The target is a DUF5082 domain-containing protein from Bacillus.

Target sequence: MSHSSTLSHINSTISHKLGEIEHQIEKLKEAKREIESLQEEAMSEIKDILRPHLDHHWTGTFAEEFDDKRDQAHTEAYRIVTDKYDGYMYRIGLKMTQLEIEKGGLLAARSIAREAEHLLTLGEEALDAVGDKIQSIKRSWSWFKWK

Starting minibinder sequence: MLKLSEEEKAELLRTVAGSIALYAEASGGKPSSDDFSDEQLKLIIKALKAAGFFDEKEKAAEEGDEDVDIKLAKKAIEYIGKEKKKEKKEEQ

Backbone model:
């Protein structure tokens, strides 16, 4: 494959991956907003569970044990809901961070490829330099496991 | 408790190392933390902390201090760039 054909392939792959990354970031932003809304709904449902206790002004050991069990259930439900949804948001944030870092690397690779294309116009004296630029992109390419 | 799998940690490290290597090549083969914005440095340190790149002592002593995080990210960039350059020299 010639240097020109190789650079054309590299540029096409970079452009495709950049488009995919931007799309994934937007989908992750939407998912984060949806999870925040679901967390708010879940918290509201936990509050509604508390209201039946306020309507009963009765004493006795059974009533006290029932109220204690209900309070324990509310505490546990609250803990599960916050831990679950906070976990989803944390993982989404890390994935967006990873995608932004990958985007920066792809932009650097595009800069290297553009420099190699310019060198290619200088003729045969620059062919070794063009090959070096292509090799540097290919070396880092394997680190990303890009297909 | 939210722990990343070993594969997820490895993927984060590969992404950071690959991006730093590409920045170094674009900058003439010398990795420099000055080529990164503060926002980029914050992303890199977040990824490296999540991936377990830093030991427990460093994480505990420096957590939550933005200026310390930026310095730590700069040192990590220089270390990773140095290791990538060393790997290039060792290949035949």
């Amino acid at each position: 494959m010639s240097h020109s054909s190789t650079l054309s392939h590299i540029n096409s792959t970079i452009s495709h991956k950049l488009g995919e990354i931007e799309h994934q970031i937007e989908k992750l932003k939407e998912a984060k907003r949806e999870i925040e809304s679901l967390q708010e709904e879940a918290m509201s449902e936990i509050k509604d569970i508390l209201r039946p206790h306020l309507d009963h002004h009765w004493t006795g050991t059974f009533a006290e044990e029932f109220d204690d069990k209900r309070d324990q259930a509310h505490t546990e439900a609250y803990r599960i809901v916050t831990d679950k949804y906070d976990g989803y948001m944390y993982r989404i944030g890390l994935k967006m961070t990873q995608l932004e870092i990958e985007k920066g690397g792809l932009l650097a690779a595009r800069s290297i490829a553009r420099e190699a294309e310019h060198l290619l116009t200088l003729g045969e004296e620059a062919l070794d330099a063009v090959g070096d630029k292509i090799q540097s992109i290919k070396r880092s390419w394997s680190w990303f496991k890009w297909k | 408790m939210l722990k990343l799998s070993e594969e997820e940690k490895a993927e984060l490290l590969r992404t950071v190392a690959g991006s730093i290597a590409l920045y170094a090549e674009a900058s003439g083969g010398k990795p420099s933390s000055d080529d990164f914005s503060d926002e980029q440095l914050k992303l890199i340190i977040k990824a490296l902390k999540a991936a377990g790149f830093f030991d427990e002592k460093e994480k505990a002593a420096e957590e939550g201090d933005e200026d310390v995080d930026i310095k730590l990210a700069k040192k990590a960039i220089e270390y990773i760039g140095k290791e990538k350059k060393k790997e290039k020299k060792e290949e035949q």

None of these binders has been made or tested; their structures and binding effects are all computed predictions.

## V16A/S19A

If the V16A/S19A mutant were built, would it beat the starting design? Probably not; it is predicted to fall far short. On the binder's first helix, S19 rests against target I101 and hydrogen-bonds to its backbone. Alanine lacks the hydroxyl for that bond and only grazes target I101 and F144. Position 16 skims I101 before and after, while binder L2 loses target G87. Either mutation could be responsible. The starting design remains the parent sequence, the best so far and the base for new mutations.

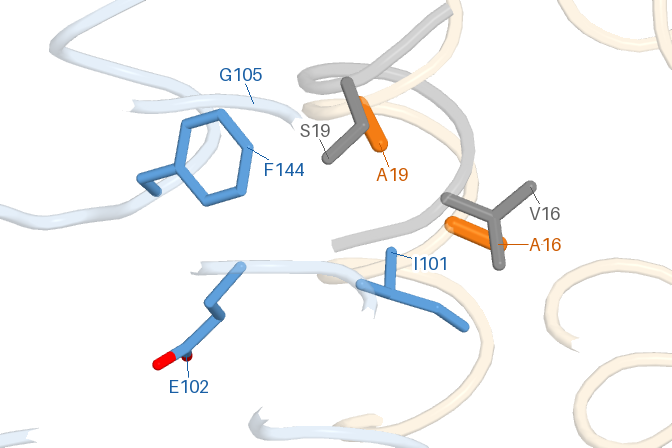
V16A/S19A near target I101 and F144, with old side chains gray, new ones orange and target residues blue. Only one of the repeated predictions is pictured each time, with dashes for its possible hydrogen bonds; the text goes by what most predictions agree on, which may be fewer bonds.

## L12Q/S19F

How does binding shift, if at all, with L12Q/S19F? The prediction shifts sharply downward. Binder L12 lies against target Q98, whereas the polar glutamine only brushes Q98 and L94. Binder F19 gives up serine's hydrogen bond and covers target I101, G104 and G105. Looser packing at 12 may contribute, but the two effects cannot be separated.

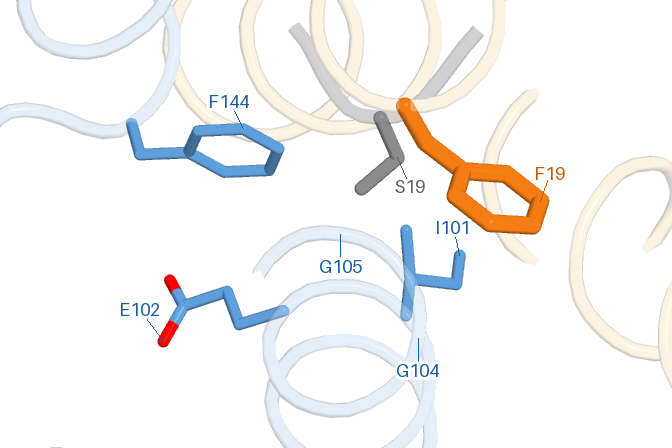
S19F beside target I101, G104 and G105.

## K88H

Does K88H strengthen the binder's hold? No, predicted binding stays roughly where it was. On the binder's fourth helix, K88 leans against target R139. Histidine keeps that contact and adds a hydrogen bond, which may be worth little when water can satisfy the same groups. A tie leaves the parent sequence unchanged.

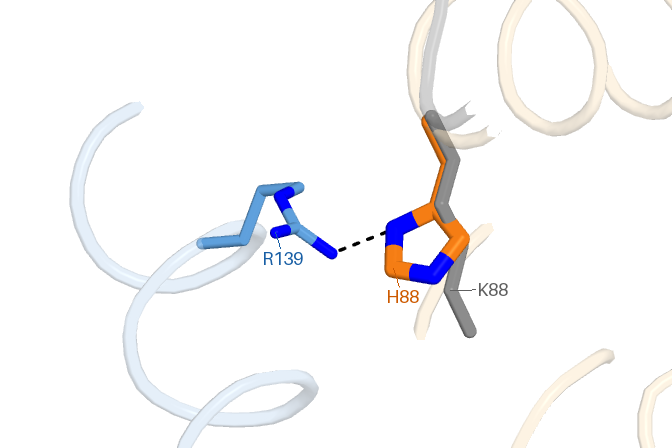
K88H beside target R139.

## L22H

Which binds more tightly, the L22H mutant or the parent sequence? The parent sequence, by a wide predicted margin. Binder L22, on the first helix, nestles among target G105, A109, S140 and F144. With histidine, the binder cannot be placed reliably, so its new contacts are unknown. A polar ring plausibly suits this largely nonpolar hollow poorly.

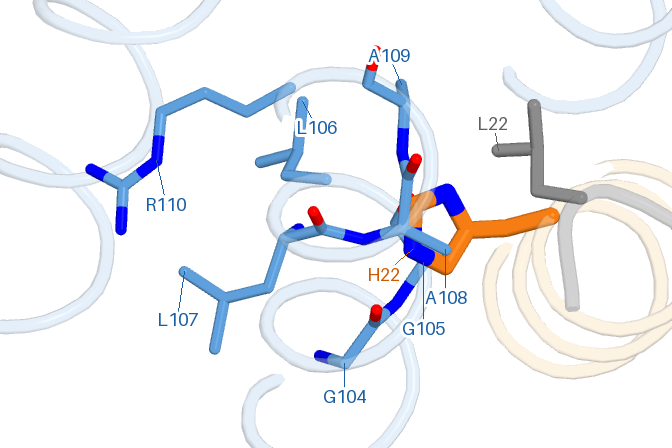
L22H laid onto the earlier design's pose, near target G105, A108 and A109.

## T15L/E25L

Would T15L/E25L bind any differently from the parent sequence? Yes, it is expected to bind far more weakly. On the binder's first helix, T15 hydrogen-bonds to target Q98 and fits against I101, E102 and F144, while E25 meets target S136. The mutant has no trustworthy bound arrangement to inspect. Replacing a small, enclosed hydrogen-bonding residue with leucine could be costly, though E25L may share the blame.

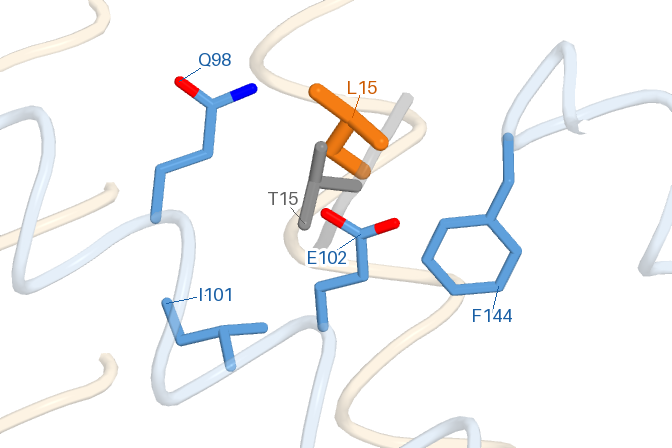
T15L superimposed on the earlier design's pose, among target Q98, I101, E102 and F144.

## S19A/L22I

How does S19A/L22I affect the bound state? The modelled complex is destabilised. Binder A19 again lacks the hydrogen bond to target I101. Isoleucine at 22 stays hydrophobic but branches closer to the backbone, exchanging target F144 for A108 and I112. The salt bridge from binder E91 to target R139 also disappears. Any of these losses could matter.

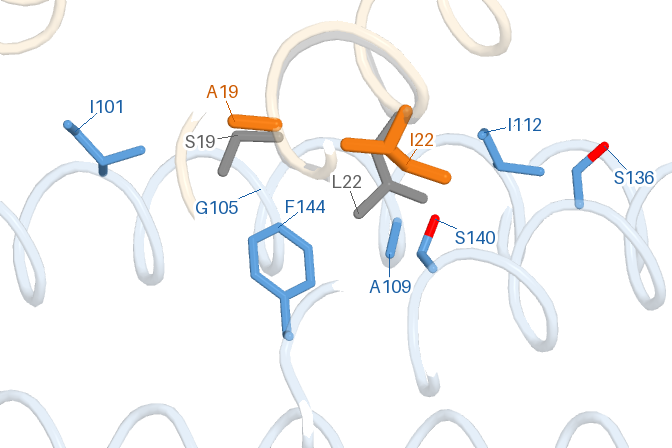
S19A/L22I with target I101, A109, I112 and F144.

## E8D

Assuming E8D were built, would it outdo the parent sequence? Probably not; they are predicted to be even. Binder E8, on the first helix, forms a salt bridge with target R91. Aspartate keeps the charge but is one carbon shorter and makes no lasting target contact, suggesting that this bridge is dispensable.

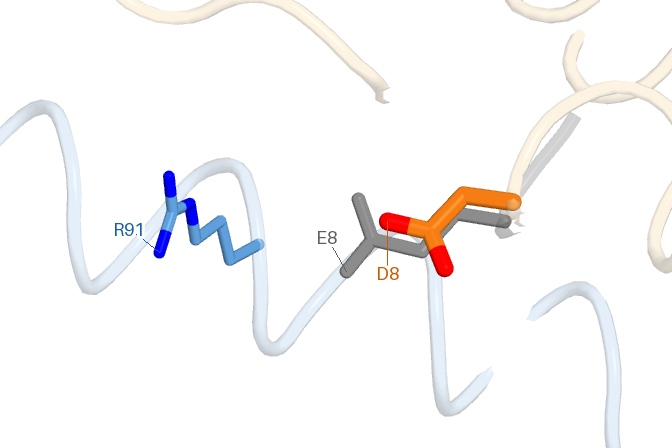
E8D near target R91.

## I44V/E87L

Which way, if any, does I44V/E87L move binding? Steeply downward, according to the prediction. Position 44, on the binder's second helix, grazes target I101 with either side chain. On the fourth helix, L87 settles against target W143, which glutamate only brushed, while binder K84 loses its contact with that tryptophan. These modest changes do not explain so large a drop.

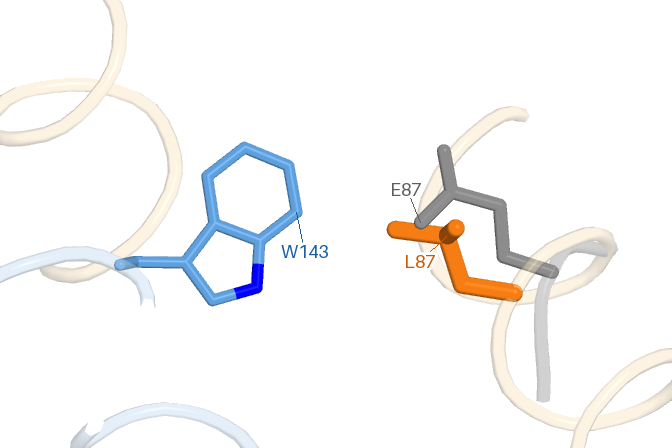
E87L beside target W143.

## E25Y

Does E25Y tighten the binder's grip? No, predicted binding gets weaker. Glutamate and tyrosine both lie against target S136, so the contacts offer no clear explanation. Since E25L also belongs to a weaker mutant, this position may prefer a charged side chain to a more hydrophobic one.

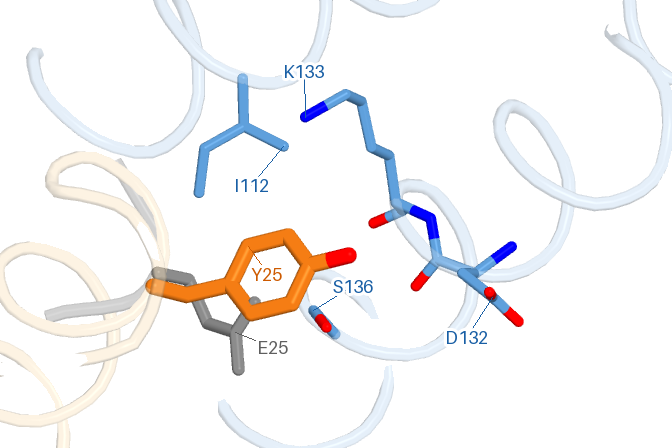
E25Y with target I112, D132, K133 and S136.

## I44V/K46Y

Between I44V/K46Y and the parent sequence, which holds the target more tightly? The parent sequence is predicted to. On the binder's second helix, Y46 rests on target L94 and T97 as lysine does, and binder V44 still skims target I101. Elsewhere, binder K88 loses target R139. I44V appears in both this and an earlier weaker mutant, which makes it a suspect without proving it the cause.

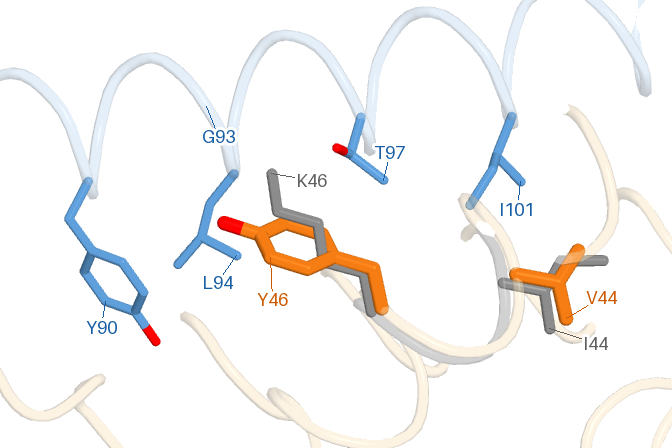
I44V/K46Y facing target L94, T97 and I101.

## K85E

Would K85E make the binder hold its target any differently? Yes, it is predicted to bind more strongly. Neither residue at this fourth-helix position touches the target steadily, although binder L43 gains a contact with target E100. Direct contacts at 85 therefore cannot explain the gain. Reversing the charge might ease repulsion among the helix's lysines, or with target R139. K85E is carried forward into the parent sequence.

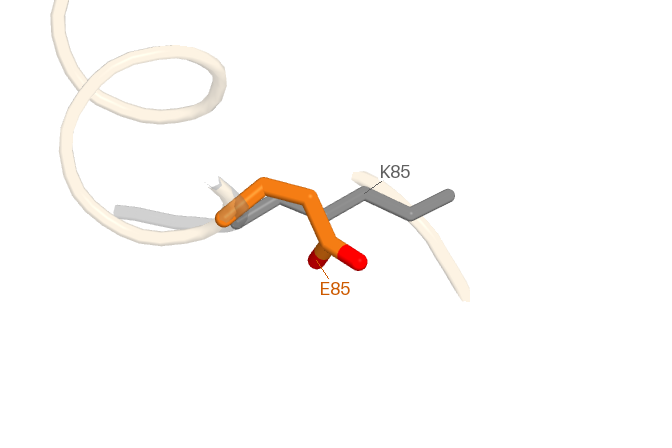
K85E, with no target residue close enough to be drawn.

## G18L/S19Y

What does G18L/S19Y do to the bound state? Its computed stability is essentially unaltered. On the binder's first helix, L18 presses against target S140 and F144, which glycine hardly reaches. Binder Y19 trades serine's hydrogen bond for packing against target I101 and G104. Meanwhile, binder T15 loses its hydrogen bond to target Q98, and binder K84 leaves target W143. Gains and losses may cancel, and neither mutation is kept.

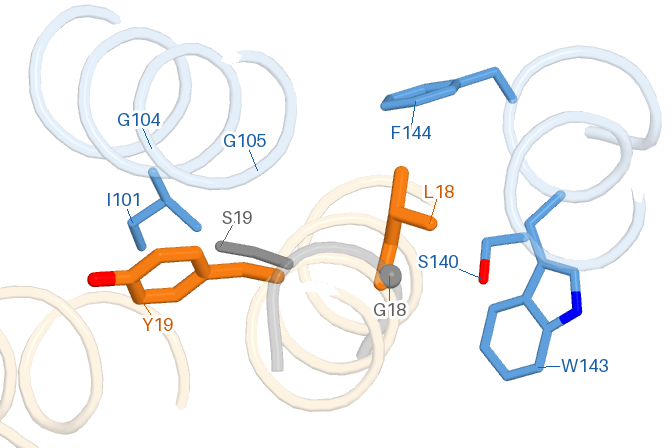
G18L/S19Y with target I101, G104, S140 and F144.

## L22M/K84Y

If L22M/K84Y were made, would it beat the parent sequence? Most likely, yes; predicted binding improves. Binder M22 keeps leucine's contacts with target G105, A109, S140 and F144 and also reaches W141. Binder Y84 retains lysine's contact with target W143, adds R139 and S140, and hydrogen-bonds to the S140 backbone. A flexible hydrophobic chain seems to suit the hollow, and a hydroxyl-bearing ring the surface beside it, but neither can take sole credit. Both join K85E in the parent sequence.

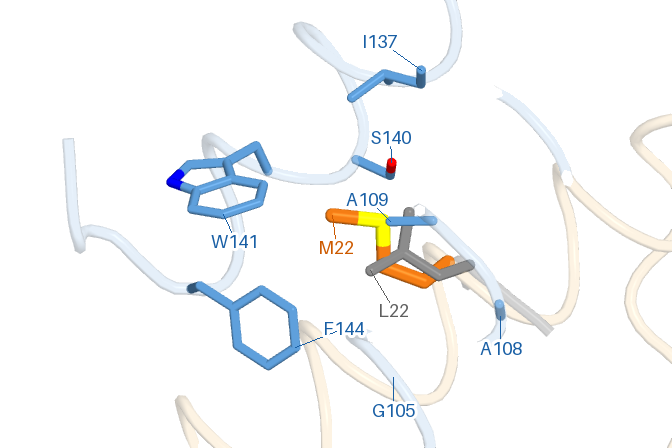
L22M among target G105, A109, S140, W141 and F144.

## M22W/L43K

How, if at all, does binding shift with M22W/L43K? It is predicted to shift downward. Binder W22 keeps methionine's partners and adds target L106. On the second helix, K43 preserves leucine's contacts with target T97 and I101 and forms a salt bridge with E100. However, binder Y84 loses its hydrogen bond to target S140, and binder E91 its bridge to target R139. The bulky tryptophan may nudge the fourth helix away, or lysine may sit poorly in leucine's place.

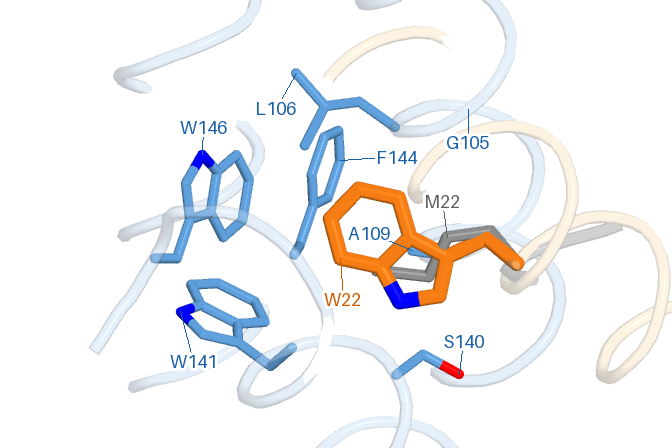
M22W with target L106, S140, W141 and F144.

## S19L

Does S19L strengthen the hold on the target? No, modelled binding stays about level. In the current parent sequence, S19 hydrogen-bonds to the backbone of target I101 and G105. Leucine instead lies against target I101 and G104, while binder Y23 loses target G104 and G105. Serine's bonds thus appear replaceable, perhaps because nonpolar packing compensates.

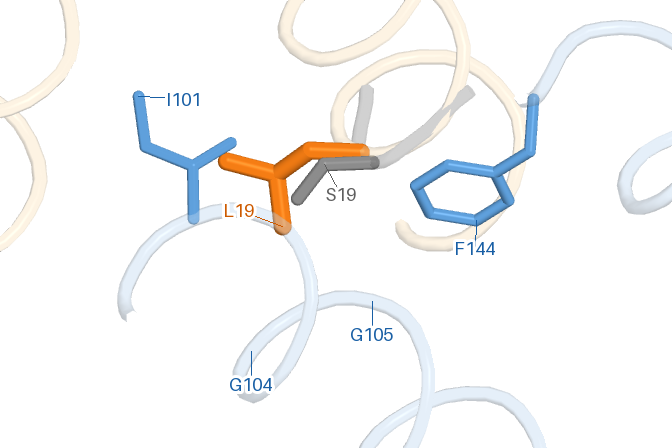
S19L beside target I101, G104, G105 and F144.

## E87M

Set E87M beside the parent sequence: which binds more tightly? Neither; the predictions look equivalent. Binder E87 now rests against target W143, and methionine extends that contact to R139. Binder A21 loses target W143 and binder K46 loses target L94, possibly offsetting any benefit. The negative charge at 87 seems unnecessary here.

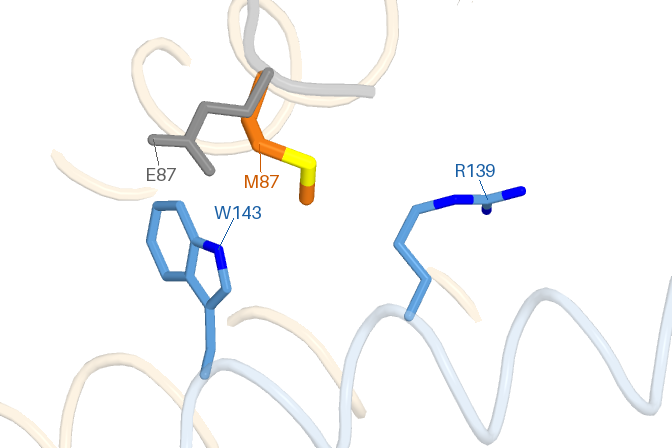
E87M beside target R139 and W143.

## L12M

Would L12M bind any differently from the parent sequence? No, essentially no difference is predicted. Binder L12 touches target L94 and Q98, while methionine keeps only Q98. This position seems to tolerate another hydrophobic side chain of similar size.

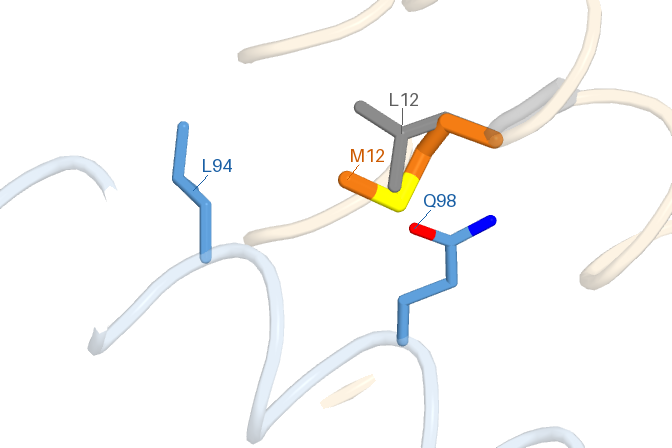
L12M near target L94 and Q98.

## What the target wants

The best design overall is L22M/K84Y/K85E. It is predicted to bind far better than the starting design, and its interface is modelled with confidence.

Final sequence: MLKLSEEEKAELLRTVAGSIAMYAEASGGKPSSDDFSDEQLKLIIKALKAAGFFDEKEKAAEEGDEDVDIKLAKKAIEYIGKEYEKEKKEEQ

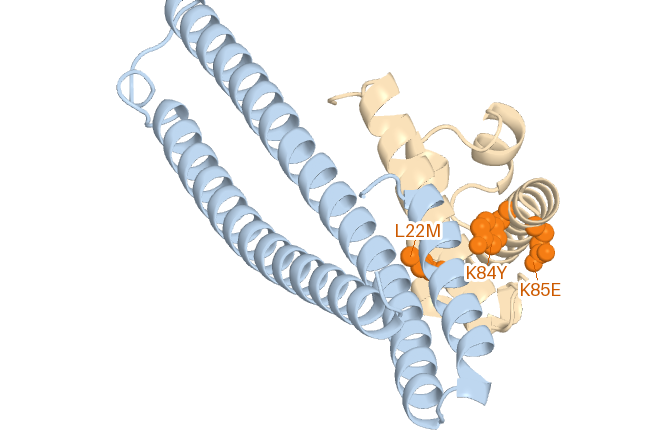
The final complex, with the target pale blue, the binder pale orange and the L22M/K84Y/K85E side chains as orange spheres.

The predictions favor a binder whose first helix lies along target Q98 to I112 and against S140 to F144, supported by second-helix packing from binder L43, I44 and K46 onto target L94, T97 and I101. Binder position 22 does best with a medium-sized hydrophobic side chain: leucine, or methionine in the best design. Histidine there is strongly disfavored, and mutants containing isoleucine or tryptophan also fall behind, though each carries a second mutation.

On the binder's fourth helix, the predictions favor glutamate over lysine at 85, even without direct contact. Alongside M22, they also favor tyrosine at 84, where it meets target W143 and bonds to the S140 backbone.

Binder E25, which ends up hydrogen-bonded to target S136 and salt-bridged to R139, is preferred over tyrosine. The small, polar T15 and hydrophobic V16 and I44 of the binder look worth keeping, and alanine at 19 worth avoiding, although that evidence comes only from paired mutations. E8D, L12M, S19L, E87M and K88H are each tolerated without predicted gain. Extra bulk or a new polar bond is no assurance of better predicted binding, especially when it costs contacts elsewhere along the interface.